The starting design is a 92-residue minibinder that rests two helices against its target, 3-hexulose-6-phosphate synthase from Bacillota.

Target sequence: MSRPKLQLALDNHDLSSSLAAAQKSQSQVNVMEVGTILAVENGMKAVRIMKSLFPDHIVLADIRIIKAGGKLAKLAFDSGADWVTVISDASKDTIEAVVKEVKSRENKDVQIEINQTFTNEQTEYWRSLGITQLIYHRSSEVVEEEEKWSPEVINELKSLADKGFQLSITGGLSVDEIKLFKDVPVYCFIAGRKIANSPNPFQAAKEYKDEIIRVFG

Starting design: MESEEEEEEREERIEELADAFIDILKDAKDLSDEELLDALREQGVHDEVAEDFVFIVKTFYDDLKLETFRSAFIKLLRNDEDGEEDEEEEEE

The two are predicted to dock like this:
Amino acid sequence: MSRPKLQLALDNHDLSSSLAAAQKSQSQVNVMEVGTILAVENGMKAVRIMKSLFPDHIVLADIRIIKAGGKLAKLAFDSGADWVTVISDASKDTIEAVVKEVKSRENKDVQIEINQTFTNEQTEYWRSLGITQLIYHRSSEVVEEEEKWSPEVINELKSLADKGFQLSITGGLSVDEIKLFKDVPVYCFIAGRKIANSPNPFQAAKEYKDEIIRVFG
Amino acid sequence: MESEEEEEEREERIEELADAFIDILKDAKDLSDEELLDALREQGVHDEVAEDFVFIVKTFYDDLKLETFRSAFIKLLRNDEDGEEDEEEEEE
Repeated sequence: MSRPKLQLALDNHDLSSSLAAAQKSQSQVNVMEVGTILAVENGMKAVRIMKSLFPDHIVLADIRIIKAGGKLAKLAFDSGADWVTVISDASKDTIEAVVKEVKSRENKDVQIEINQTFTNEQTEYWRSLGITQLIYHRSSEVVEEEEKWSPEVINELKSLADKGFQLSITGGLSVDEIKLFKDVPVYCFIAGRKIANSPNPFQAAKEYKDEIIRVFG
Repeated sequence: MESEEEEEEREERIEELADAFIDILKDAKDLSDEELLDALREQGVHDEVAEDFVFIVKTFYDDLKLETFRSAFIKLLRNDEDGEEDEEEEEE
């Protein structure tokens, strides 16, 4: 059983400051995410530079594919991304086009970004395509302190993991919330602005890493 | 497609180019963005790679070791050379 990874989500518009935060925290994180806003503002330059500076990290292009999946996945992978994201609402044709790009390459992958709305039929379909990675994104529109990581959500995550999915958890996750997942085989925890916008990104990332170690061993 | 011998030659040329440009970086504080871009272009570096690398150099100037700049440059050069550039689907 591997310890959960830590992913740095860089979703500011400014590439230089995002790269500086990545450089300062790199020893504490496993995944470097080129966030949606960073990618929209800077294009694939953000992906190329991220992978060139951090070649031993997994680089995620969080481009949230919904259409043109083959072309967008190809563009991201050709730029150096290891992983791309697709929104669960994307058509089957779009998802299948992305999977085709993944399968035609070595060491690439796709993650499906879901929220609380998905069906068992969808999960069976994703598995039938060989998709193993899901990002559970807690929507900011529905986030309330007592409902964000309720027991019902935790049980849903356990159910997804029992189906064989590798789960990445995001949505304003704090260090103190990591312990809520102690009984979920989490694949990756995602933290963004709490690390990237910290006066000390190294220390902020270290606090997440240390808590992950404490909870999961 | 490319033979093992051809791949080795290409890698050697990439490394030689990186080493040559790292010597220029020892004086980079005295060079403008345009001067660095021009130096890279004179060595046959494609515009996209040159612009990405100058961005890295100017972003991190004194914060990274020369070895790190060299490794990043090599990575950018390798990604640019896919050996099949002219065999892309018809352009639109």

On binder helix 3, F55, I56 and F60 cover a hydrophobic patch formed by target L15, L19, I49 and L53, while E48 and D52 make salt bridges to target R48. Binder helix 4 lies across target S52 and reaches target D78. All structures and binding outcomes here are computed, and none is measured.

## Variant 1: position 60

Mutating F to L at position 60 makes the design far less likely to bind, by the model. The ring touches target L19, A20, Q23 and L53, whereas leucine reaches only L53, which probably leaves the patch poorly covered.

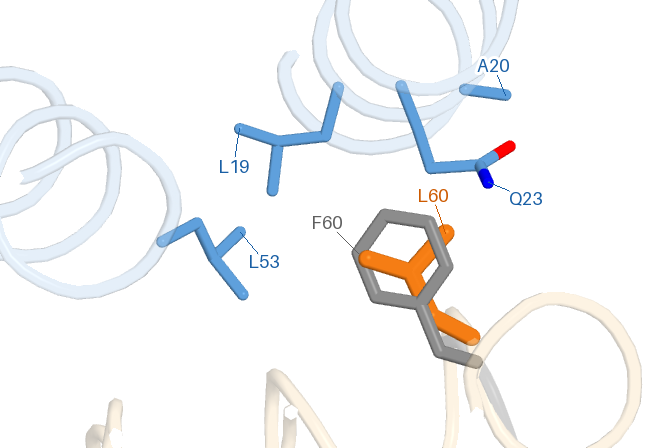
F to L at position 60 near target L19, A20, Q23 and L53, with the old side chain gray, the new one orange and target residues blue. Dashes in these pictures mark polar contacts in a single prediction; the text counts only contacts that most of the models share.

## Variant 2: position 76

With L to Y at position 76, computed binding goes down sharply. Leucine sits against target R48 and S52, but the variant cannot be placed reliably. The bulkier ring may not fit there.

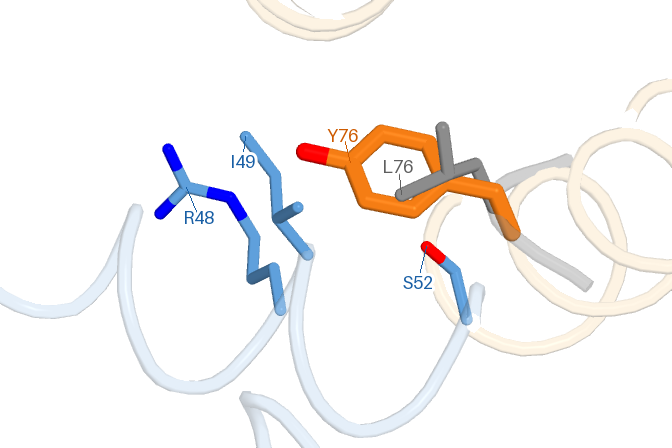
L to Y at position 76, overlaid on the earlier pose, with target R48, I49 and S52.

## Variant 3: position 64

L to I at position 64 comes out behind in the prediction. Both side chains touch target Q23 from a binder loop, so the contacts do not explain the drop.

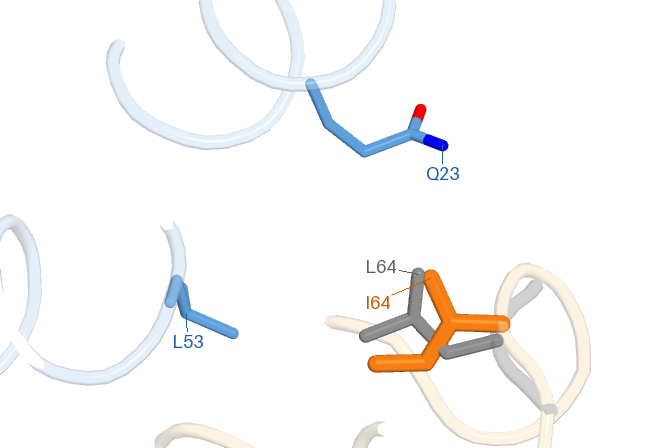
L to I at position 64, with target Q23 and L53.

## Variant 4: position 75

K to Q at position 75 is predicted to be beneficial. Glutamine keeps the contact with target S52 and adds P55. Removing a positive charge near target K51 may also help. This variant becomes the current lead.

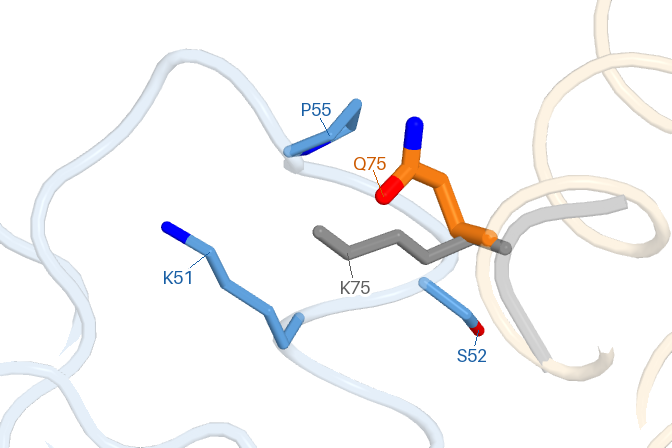
K to Q at position 75, with target K51, S52 and P55.

## Variant 5: position 75

Q to N at position 75 leaves computed binding about level. The shorter amide still touches target S52 and P55, and its new hydrogen bond to the S52 backbone brings no evident gain. The current lead keeps Q75.

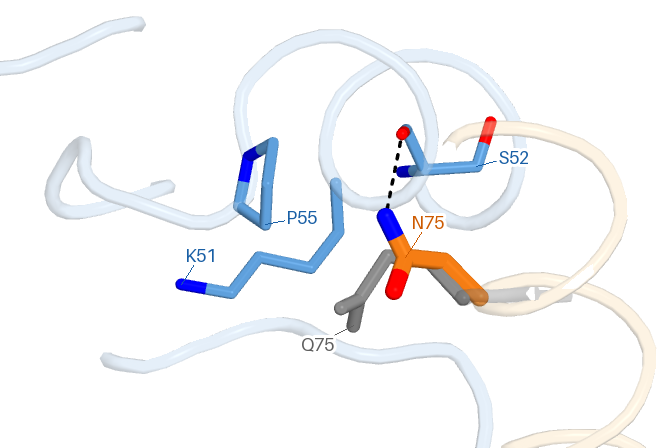
Q to N at position 75, with target K51, S52 and P55.

## Variant 6: position 55

F to Y at position 55 is predicted to be neutral. The ring stays on target L15, K45 and I49, and tyrosine hydrogen-bonds to the target S16 backbone. Binder T59 loses its own bond to S16 and binder F60 leaves target Q23, so gains and losses may cancel.

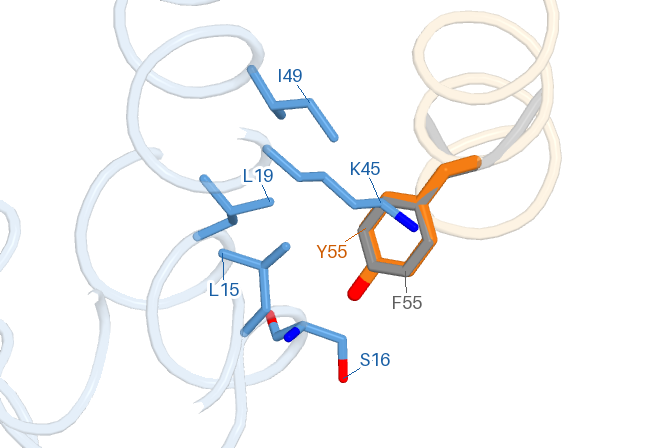
F to Y at position 55, with target L15, S16, L19, K45 and I49.

## Variant 7: positions 55 and 64

Together, F to D at position 55 and L to R at position 64 are predicted to destabilize the complex severely. No dependable binding arrangement emerges. Replacing the ring on target L15 and I49 with a charge is a plausible cause, but losing leucine beside target Q23 may matter too.

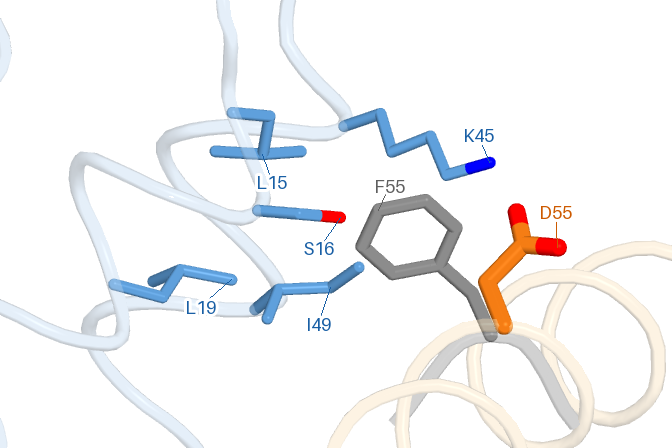
F to D at position 55, overlaid on the earlier pose, with target L15, S16, L19, K45 and I49.

## Variant 8: positions 48 and 55

E to A at position 48 with F to W at position 55 comes out about even in the prediction. Alanine gives up the salt bridge to target R48. Tryptophan keeps the old ring's contacts and adds target L19, while binder I56 leaves target L53 and binder T59 leaves target S16. Either that salt bridge matters little or the larger ring compensates.

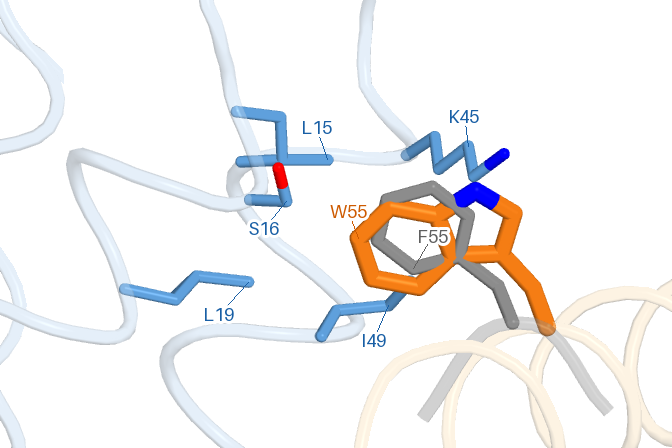
F to W at position 55, with target L15, S16, L19, K45 and I49.

## Variant 9: positions 52, 55 and 76

Combining D to E at position 52, F to Y at position 55 and L to F at position 76 sends computed binding far down. The model finds no convincing placement. Y55 is tolerated alone, so suspicion falls on the other two mutations, which both enlarge side chains beside target R48.

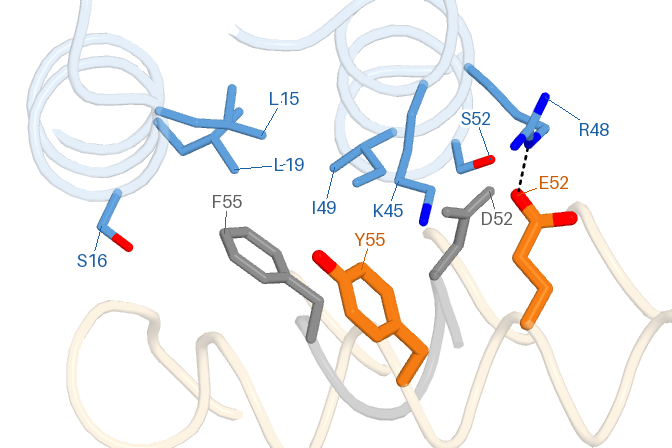
F to Y at position 55 and D to E at position 52, with target L15, S16, L19, K45, R48, I49 and S52.

## Variant 10: positions 48, 79 and 86

With E to I at position 48, N to I at position 79 and D to R at position 86, computed binding goes up. Binder I48 still touches target R48, without the salt bridge. Binder I79 trades a hydrogen bond to the target D78 backbone for packing against target R48, K51 and S79.

At position 86, a negative charge near target D78 disappears, and the arginine lies against target R105 despite their like charges. Broader packing and less repulsion from D78 could both contribute, but no single mutation can be credited. All three enter the current lead.

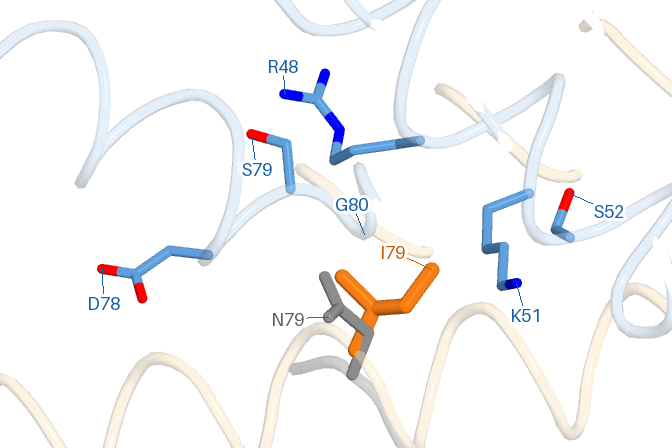
N to I at position 79, with target R48, K51, S52, D78, S79 and G80.

## Variant 11: position 76

L to V at position 76 is predicted to be strongly deleterious. Valine loses target R48 and only grazes S52. Binder I56 and A72 also lose target L53 and S52, respectively, although binder R86 gains target D78. With tyrosine also faring badly, this site seems to need leucine's size and shape.

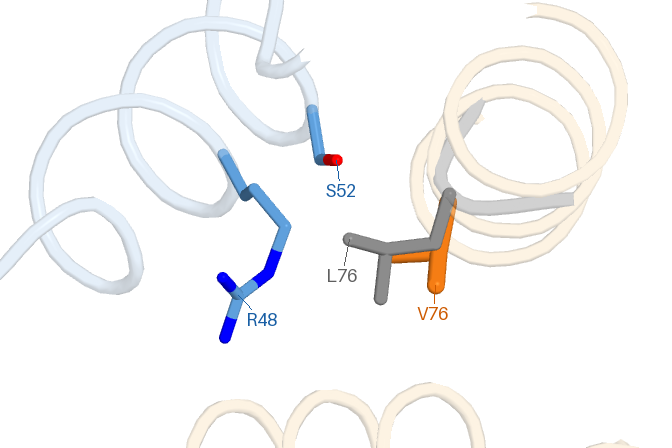
L to V at position 76, with target R48 and S52.

## Variant 12: position 87

After E to Q at position 87, the design is about as likely to bind, by the model. Either residue only brushes target K74, so the charge seems to matter little here. E87 stays.

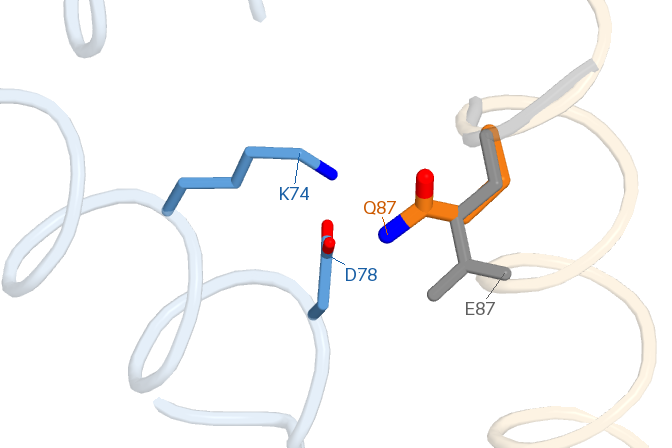
E to Q at position 87, with target K74 and D78.

## Variant 13: position 52

D to I at position 52 falls far behind in the prediction. Isoleucine touches target K45, R48 and I49 but cannot form the salt bridge, the current lead's only one to R48. Binder F55, T59 and F60 also lose target K45, S16 and L53, respectively, suggesting that aspartate helps seat helix 3.

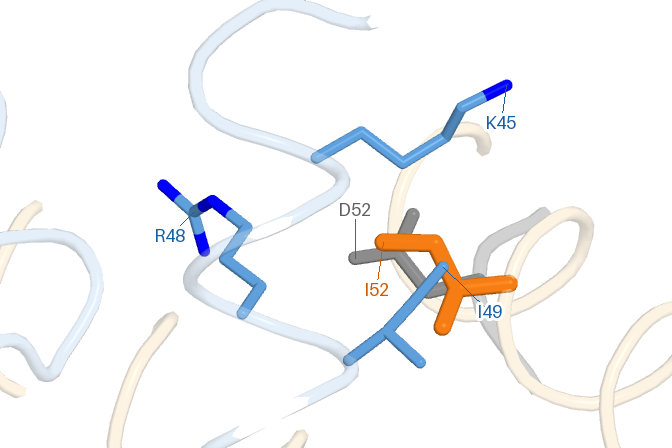
D to I at position 52, with target K45, R48 and I49.

## Variant 14: positions 52, 60 and 72

D to E at position 52, F to M at position 60 and A to V at position 72 are jointly predicted to destabilize the complex greatly. Glutamate keeps the salt bridge to target R48 and also touches K45. Methionine holds target Q23 and L53 but loses L19 and A20. Valine gains target L53 as binder I56 loses it. The larger residues at 52 and 72 may shift the helices, but their effects cannot be separated.

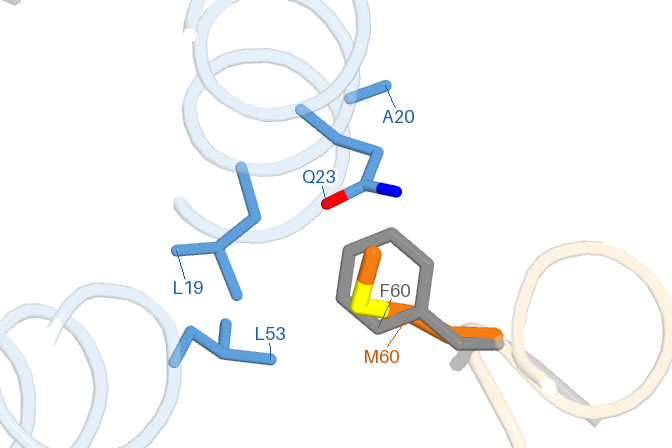
F to M at position 60, with target L19, A20, Q23 and L53.

## Variant 15: position 56

Computed binding drops steeply with I to Y at position 56. Isoleucine nestles against target I49 and L53, whereas the variant's placement is uncertain. The space is probably too tight for a large ring with a polar tip.

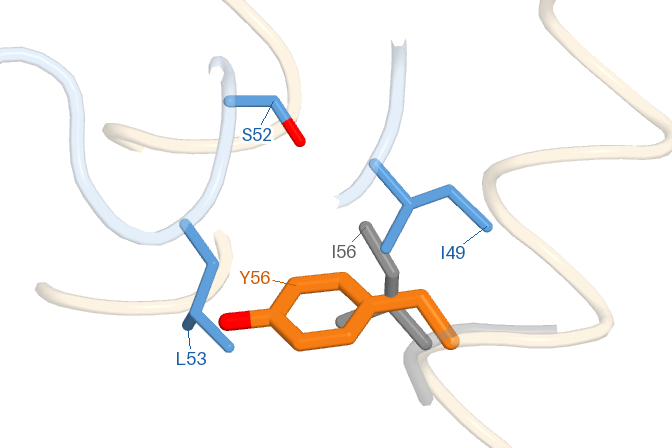
I to Y at position 56, with target I49, S52 and L53.

## Variant 16: positions 60 and 83

F to M at position 60 with G to A at position 83 comes out ahead in the prediction. Methionine gives up target A20 and L53 but keeps Q23 and L19, the latter missed in variants 1 and 14. Alanine rests against target D78, which glycine hardly reaches, and may also steady helix 4. Neither mutation is tested alone, and both join the current lead.

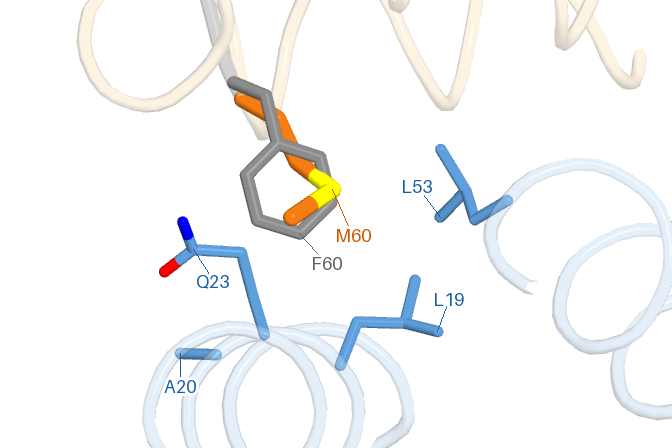
F to M at position 60, with target L19, A20, Q23 and L53.

## Variant 17: position 79

I to E at position 79 leaves the design much less likely to bind, by the model. Isoleucine touches target R48, K51, S79 and G80, while glutamate retains only G80 and makes no salt bridge. This site appears to favor nonpolar packing against the stems of the basic side chains.

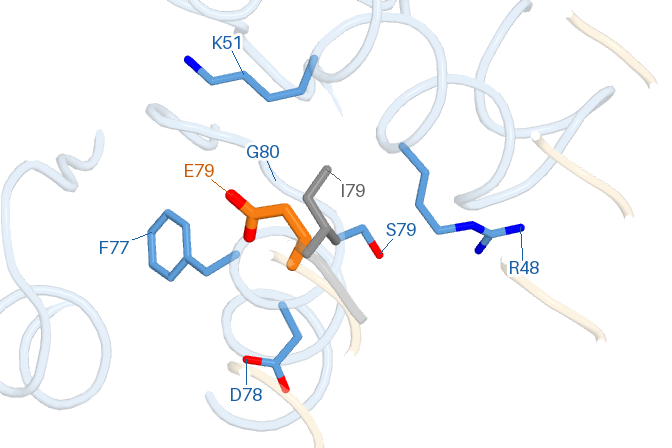
I to E at position 79, with target R48, K51, F77, D78, S79 and G80.

## The resulting design

Variant 16 is the best overall, with a confidently modelled interface and predicted binding far above the start. It carries I48, M60, Q75, I79, A83 and R86.

Final design: MESEEEEEEREERIEELADAFIDILKDAKDLSDEELLDALREQGVHDIVAEDFVFIVKTMYDDLKLETFRSAFIQLLRIDEDAEEREEEEEE

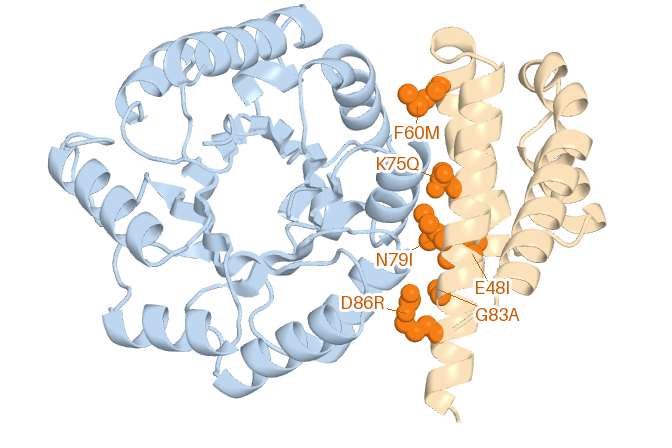
The final complex, with the target pale blue, the binder pale orange and side chains that differ from the start as orange spheres.

## What the target wants

On binder helix 3, the predictions favor an aromatic ring at 55 over target L15 and I49, isoleucine at 56, and phenylalanine or methionine at 60, preferably reaching target L19. They favor aspartate at 52 for the salt bridge to target R48, while position 48 can do without a charge. In the loop, leucine is preferred to isoleucine at 64.

On binder helix 4, they favor a neutral amide at 75, leucine at 76 and a nonpolar residue such as isoleucine at 79. A83 and R86 sit against target D78, where R86 forms a salt bridge in the final model, but both are supported only in combination with other mutations.

The predictions argue against leucine at 60, tyrosine at 56, larger or smaller replacements at 76, losing the acid at 52, and adding one at 79.